Client: How does a binder grip a site that combines a strand's backbone hydrogen-bonding groups, greasy side chains and charged arginines? My target is a bacterial pyridoxamine 5'-phosphate oxidase N-terminal domain-containing protein.

Target sequence: MERVVNFLKEAETYYLATVEGDQPRVRPFGTAHIFEGKLYIQTGKVKDVSKQIHANPKVEICAFKNGEWLRVAGELVEDDRREARQSLMLIHL

Starting 67-residue minibinder: GPLIIQYGLPADPDRPAWIQIASDGTARVYSPDGLLRRVANVDIDDDDRIDRIRREVAREYRAALAQ

A model of the two together, with the target as the first chain:
Amino acid sequence: MERVVNFLKEAETYYLATVEGDQPRVRPFGTAHIFEGKLYIQTGKVKDVSKQIHANPKVEICAFKNGEWLRVAGELVEDDRREARQSLMLIHL
Amino acid sequence: GPLIIQYGLPADPDRPAWIQIASDGTARVYSPDGLLRRVANVDIDDDDRIDRIRREVAREYRAALAQ
Repeated sequence: MERVVNFLKEAETYYLATVEGDQPRVRPFGTAHIFEGKLYIQTGKVKDVSKQIHANPKVEICAFKNGEWLRVAGELVEDDRREARQSLMLIHL
Repeated sequence: GPLIIQYGLPADPDRPAWIQIASDGTARVYSPDGLLRRVANVDIDDDDRIDRIRREVAREYRAALAQ
């Protein structure tokens, strides 16, 4: 999973897809790290994402760099144990 | 829910290929023509093995396109 995080960091901007009812929603994101063996991304400024993943946790990340692409599909869960300044979210198995 | 990672392989943009790794330990290589290869027992957290598979398959696919 560290290779996934490095790809996302090197791309600088990646795109997170969520579902709102039957409507796909997509927006740019820019952070990624590994904590406890899981992929974490930050959503401190995107409250619609929090509502959407609570209703349906299925998400996909897409990133593109230097003619290469990466997709990550999974479930995104809020982890409020790390509330210092921003909500942290994770994709887990 | 399953975690799925997909890497695009560097190849002909008109004939894209990719590798898909699932958290259940399966890896699959696809092209526009469908499934090319299946690899069992690939740990989704084994980055070094996944990178080796990616590089091997990319070389093989590029070579096949050059025929």

Consultant: The binder's first strand pairs with the target strand from W69 to A73, while aspartates on its helix meet target R3. Every structure and binding outcome here is computed rather than measured. Each design mutates the template, meaning the best binder so far.

Client: Binder L3 rests against target M1, and I4 shares a backbone hydrogen bond with target A73. Does L3V/I4P undermine what the template does well?

Consultant: Yes, predicted binding falls sharply, and no reliable complex emerges. Proline lacks an amide hydrogen and may disrupt strand pairing, though the shorter valine could contribute.

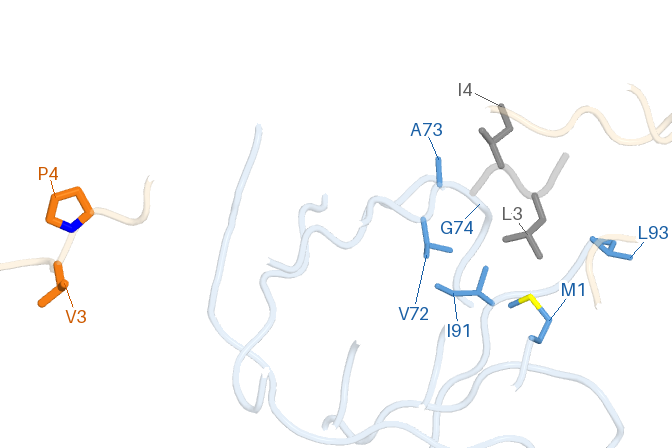
L3V/I4P overlaid on the template's pose, with old side chains gray, new ones orange and target residues, including M1 and A73, blue. These views use one predicted model apiece and draw its polar contacts as dashes; some don't hold up in repeat predictions, and the text doesn't count them.

Client: Binder Y7 contacts target L70, and D51 forms a salt bridge with target R3. Is complex formation favoured by Y7E/D51N?

Consultant: Strongly disfavoured in the prediction, with no dependable pose. Losing an aromatic contact and a charge pair together is a plausible cause.

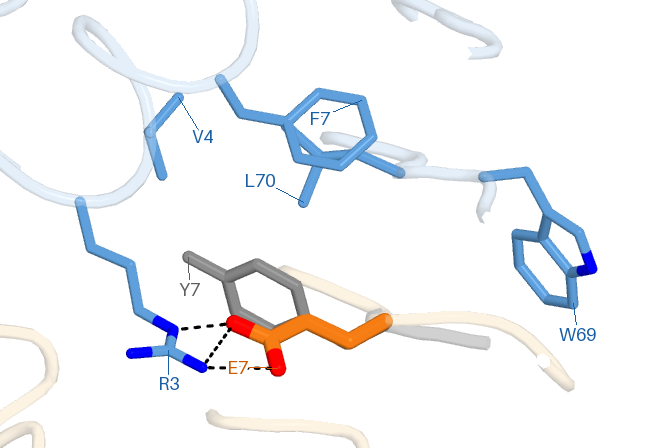
Y7E beside target R3, V4 and L70.

Client: Binder P2 grazes target A73 and G74, L3 meets target M1, and G8 pairs with target W69's backbone. Which way would P2A/L3Q/G8K move binding?

Consultant: Steeply downward, as modelled. The binder's placement is uncertain; polar glutamine may suit the methionine poorly, but the three effects cannot be separated.

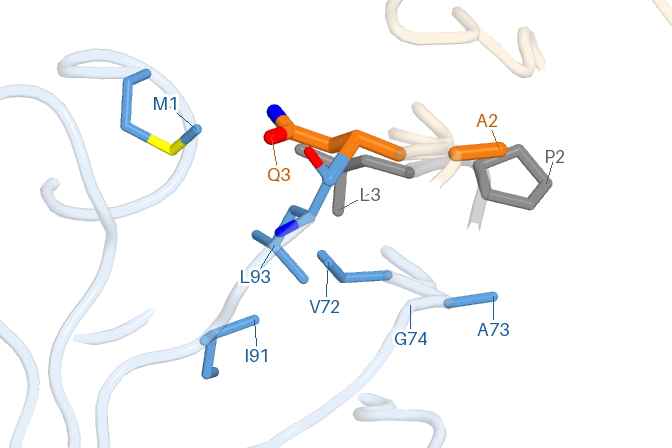
L3Q and P2A near target M1, A73 and G74.

Client: L3A/Y7H changes the residues lying against target M1 and L70. Does it bind more tightly?

Consultant: No, expected binding is much weaker, without a convincing complex. Both replacements offer less nonpolar surface, which probably costs packing.

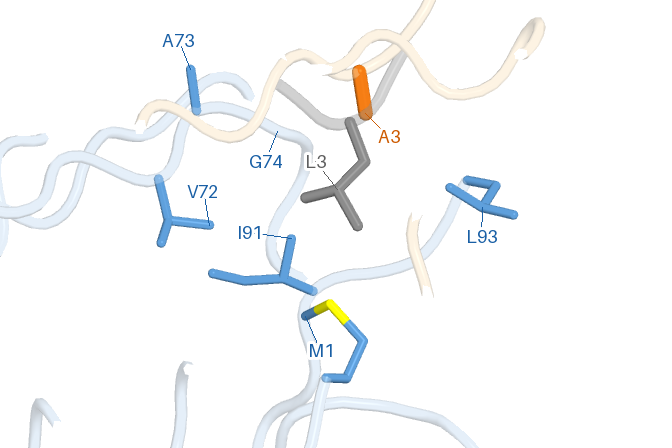
L3A overlaid on the template's pose, near target M1 and V72.

Client: Binder Q6 touches target W69 and hydrogen-bonds to target R71, while D48 pairs with target R3. How does Q6W/D48E change binding?

Consultant: It badly erodes predicted binding, leaving no trustworthy contacts. Tryptophan may crowd the paired strands, and the longer acid may misplace its charge.

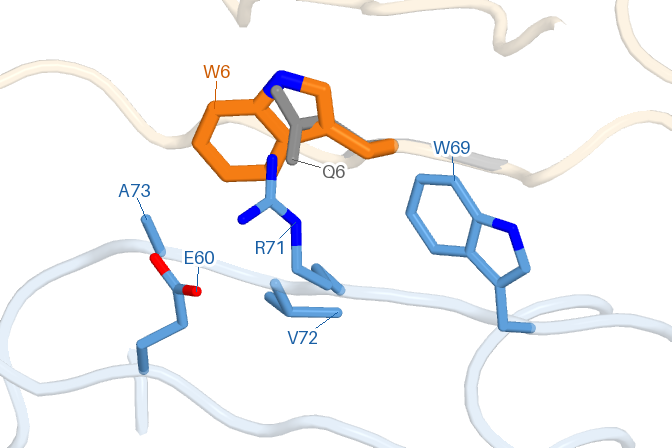
Q6W beside target W69 and R71.

Client: Binder S23 has no lasting contact, while D47 hydrogen-bonds to the backbone of target M1, E2 and R3. Does S23F/D47L undermine the template?

Consultant: Yes, severely, and the prediction finds no clear arrangement. Leucine's side chain cannot accept those hydrogen bonds, which may explain the loss.

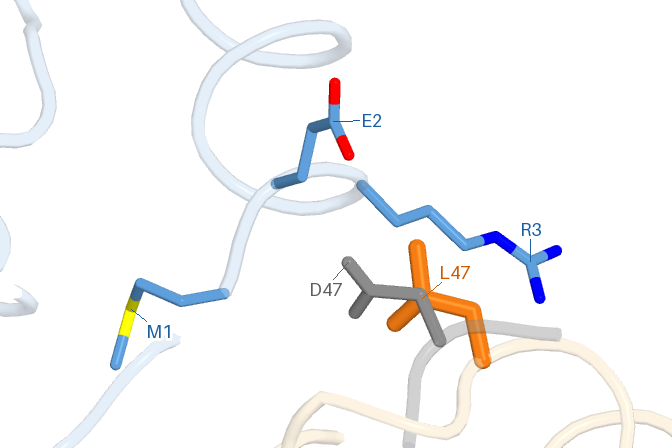
D47L beside target M1, E2 and R3.

Client: Q6I/Y7L/D51E alters the partners of target W69 and R71, L70, and R3, respectively. Is association favoured or disfavoured?

Consultant: Heavily disfavoured, with no secure computed pose. Possible costs include glutamine's side-chain hydrogen bond and tyrosine's broad ring.

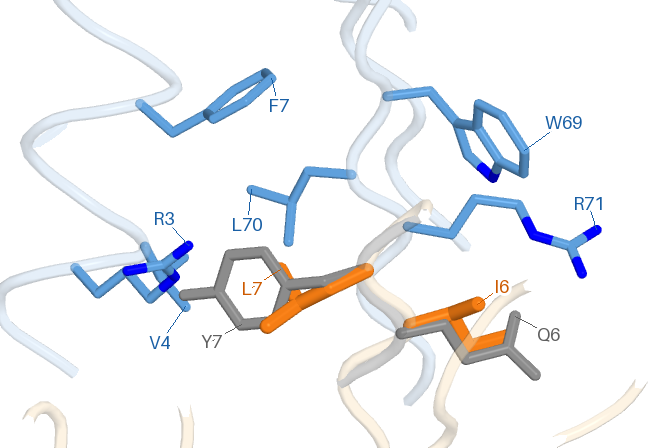
Q6I and Y7L near target W69, L70 and R71.

Client: Binder Q6 lies against target W69 and R71, while L9 and P10 make no steady contact. Where would Q6E/L9A/P10A move binding?

Consultant: Upward in the prediction, so this becomes the template. E6 keeps the backbone pairing, forms a salt bridge with target R71 and hydrogen-bonds to target W69. A9 only brushes the target, but A10 meets target F64 and W69 and bonds to target G67's backbone. Charge pairing and an amide freed by removing proline may both help; neither is isolated.

Elsewhere, binder Y7 gains packing and D47 a salt bridge with target R3, while D45 bonds to target M1's backbone. D47 loses its bonds to target M1 and E2, and I5 leaves target V72.

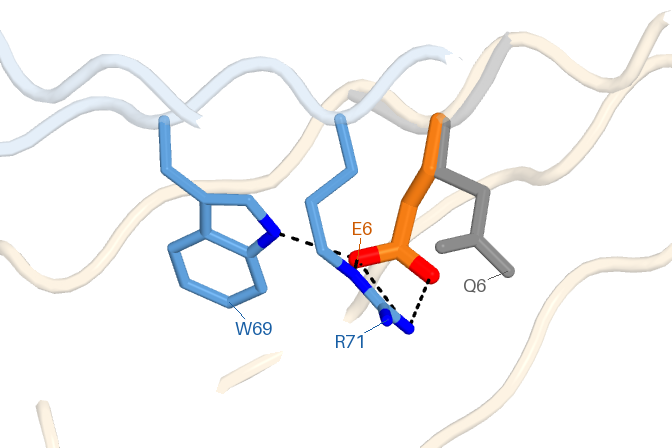
Q6E beside target W69 and R71.

Client: Binder E6 now engages target W69 and R71, Y7 contacts target R3 and L70, and Q20 skims target R71. Does E6N/Y7A/Q20W bind more tightly?

Consultant: No, modelled binding is far weaker, and the pose is unresolved. Removing both the charge and the ring likely strips the strand of support.

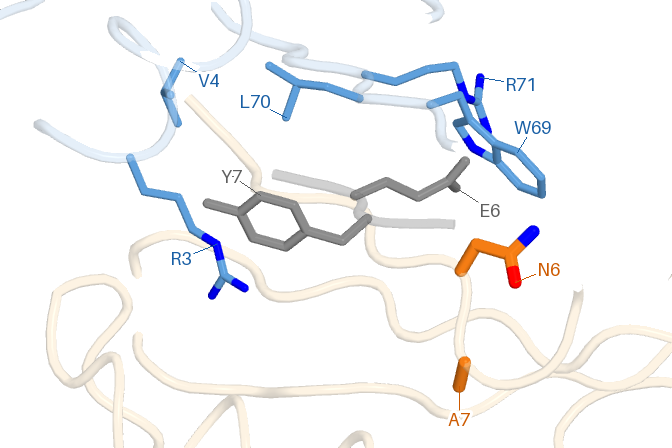
E6N and Y7A overlaid on the template's pose, near target R3, L70 and R71.

Client: Binder E6 and D51 pair with target R71 and R3, while A9 brushes target G67 through W69. What does E6V/A9G/D51E do to binding?

Consultant: It greatly erodes predicted binding, giving no credible complex. Valine cannot form a salt bridge, and glycine may loosen the strand.

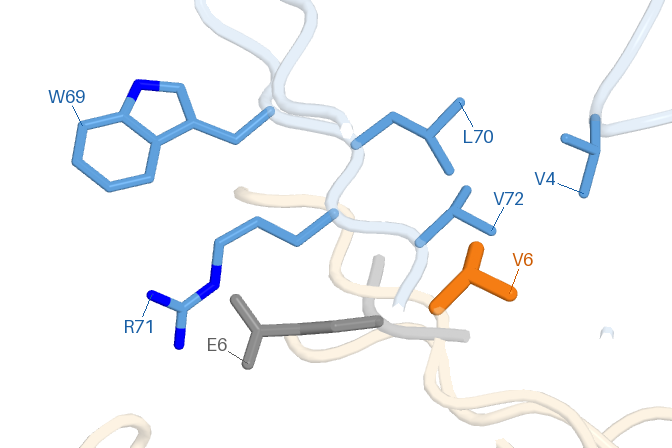
E6V near target W69, L70 and R71.

Client: Binder loop residues R15 and A17 have no steady target contact. Does R15N/A17V undermine the template?

Consultant: No, it is predicted to build on it, and becomes the new template. Neither new residue steadily touches the target, and binder D47 loses its salt bridge with target R3. The contacts don't explain the gain.

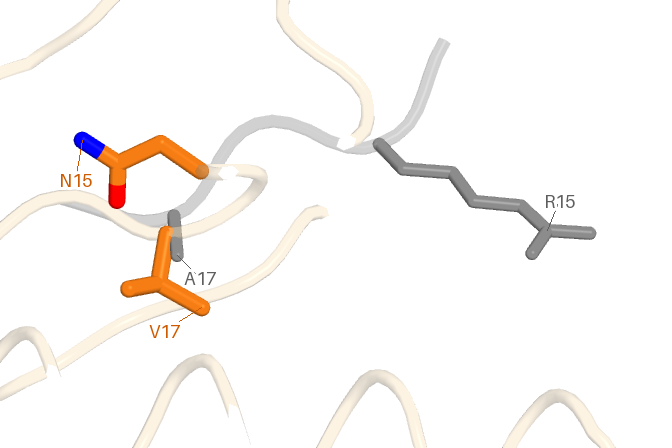
R15N/A17V with the old binder overlaid on the new pose and no target residue close enough to draw.

Client: Binder I5 nestles against target M1 and V4, Y7 against target R3 and L70, and D51 pairs with that arginine. Does I5M/Y7L/D51F favour complex formation?

Consultant: It strongly disfavours it, as computed. M5 shifts to target L70, L7 keeps tyrosine's partners, and F51 has no stable contact. Binder L3 also leaves target M1. Lost packing and the missing D51 charge probably outweigh binder D47's restored bridge to target R3.

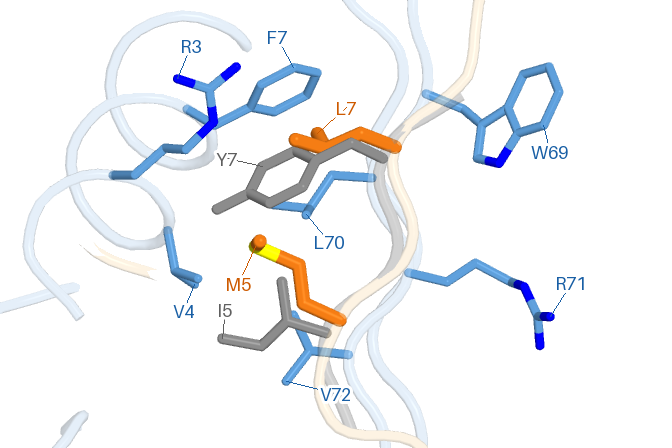
I5M and Y7L near target R3, V4 and L70.

Client: Binder G1's backbone bonds to target E75, L3 touches target M1, and D51 bridges to target R3. In what direction would G1Q/L3W/D51H move binding?

Consultant: Far downward, by prediction. W3 still meets target M1, but binder I5 no longer does; Q1 disengages, and H51 merely grazes target E68. Binder D45 gains bonds to the target backbone, and R54 bridges to target E68, apparently too little to replace what is lost.

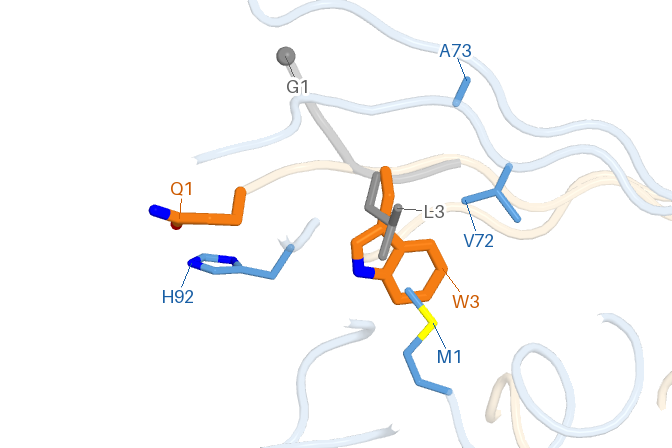
L3W and G1Q near target M1, V72 and A73.

Client: Binder G8 pairs with target W69's backbone, and W18 leans on the same residue. Is G8V/W18Y a tighter binder?

Consultant: No, expected binding is much weaker, with no settled placement. A branched side chain and a smaller ring may together spoil the fit around that target tryptophan.

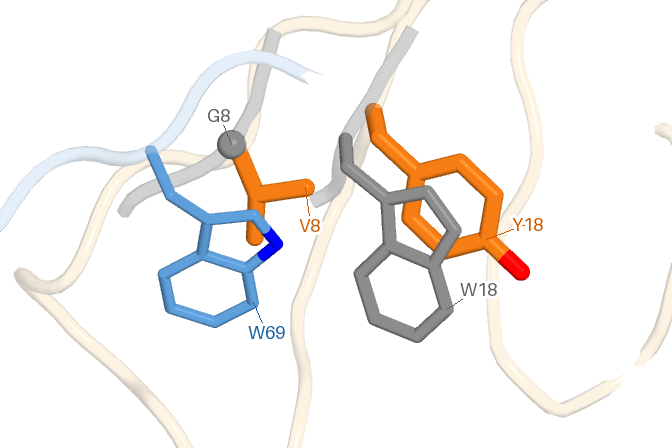
G8V/W18Y beside target W69.

Client: L3Q/Y7E/G8V changes the partners of target M1, R3 and L70, and W69, respectively. Briefly, what happens to binding?

Consultant: It erodes drastically in the prediction, and no contacts can be trusted. Polar replacements probably suit the target's methionine and leucine poorly, and valine may add to the cost.

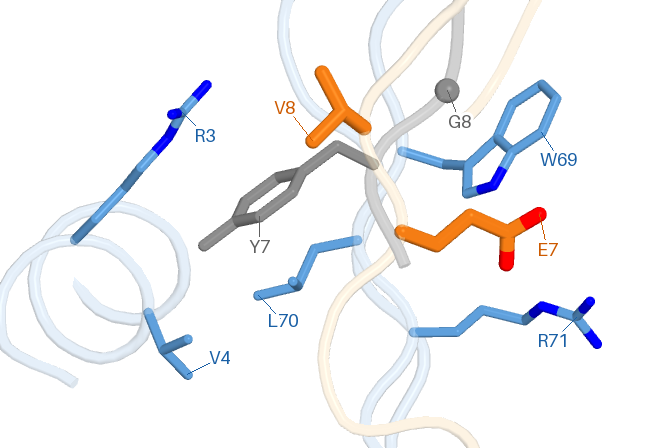
Y7E and G8V overlaid on the template's pose, near target R3, W69 and L70.

Client: Binder E6 and D51 form salt bridges with target R71 and R3, and Q20 lightly touches target R71. Does E6Q/Q20E/D51N undermine the template?

Consultant: Yes, predicted binding drops a long way. Q6 and N51 still hydrogen-bond to those arginines, but E20 finds no steady partner. Binder Y7, I44 and D45 gain contacts near the start of the target chain, while I5 loses target M1. This suggests that neutral hydrogen bonds substitute poorly for the charge pairs.

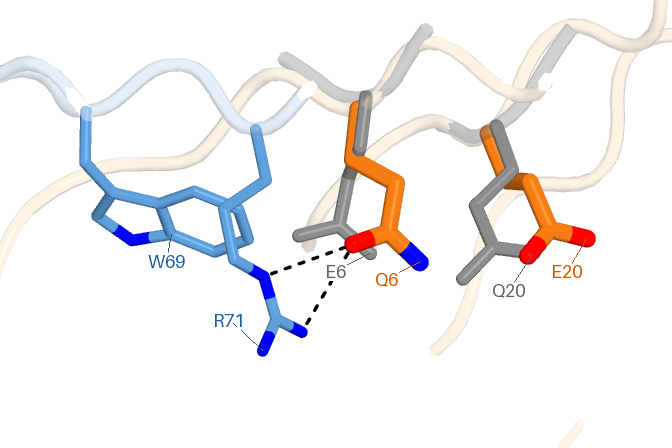
E6Q and Q20E near target W69 and R71.

Client: Binder G8 and A10 make backbone bonds with target W69 and G67, and A10 also rests on target F64. Is association favoured by G8F/A10E?

Consultant: It is strongly disfavoured, as modelled. F8 keeps the backbone bond and lies against target W69 and R71, but binder E6 loses its hydrogen bond to that tryptophan and W18 its packing. E10 only skims target G67. The ring seems to displace useful contacts, while glutamate probably suits target F64 poorly.

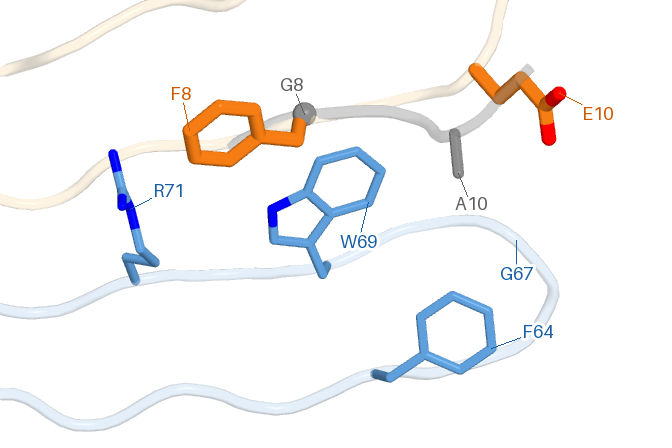
G8F/A10E near target F64, G67, W69 and R71.

Client: Which design is best overall?

Consultant: The one carrying Q6E/L9A/P10A/R15N/A17V. Its predicted binding is far better than the starting design's, and its interface is modelled with confidence.

Final sequence: GPLIIEYGAAADPDNPVWIQIASDGTARVYSPDGLLRRVANVDIDDDDRIDRIRREVAREYRAALAQ

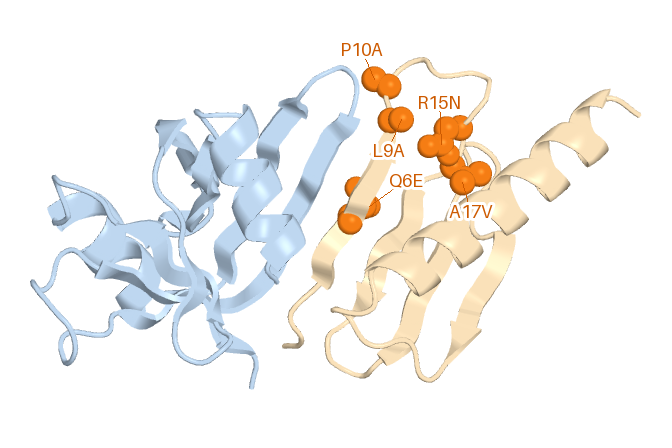
The final complex, with the target pale blue, the binder pale orange and side chains that differ from the start as orange spheres.

Client: What does this target want from a binder?

Consultant: The predictions favour backbone pairing from binder I4, E6, G8 and A10 to target A73, R71, W69 and G67, respectively. They favour acids facing the arginines: glutamate at binder position 6 for target R71, and aspartate at 51 for target R3, supported by binder D45 and D47 at target M1 and R3.

For packing, they favour aliphatic L3 and I5 at target M1, aromatic Y7 at target R3 and L70, W18 at target W69, and small A10 at target F64. Binder N15 and V17 are worth keeping despite lacking steady contacts.

Every design changes several residues, so rules for single positions remain inferences. Still, the predictions argue against proline in the pairing strand, neutralising those acids, shrinking the packing residues or making them polar, and adding bulk at binder position 8.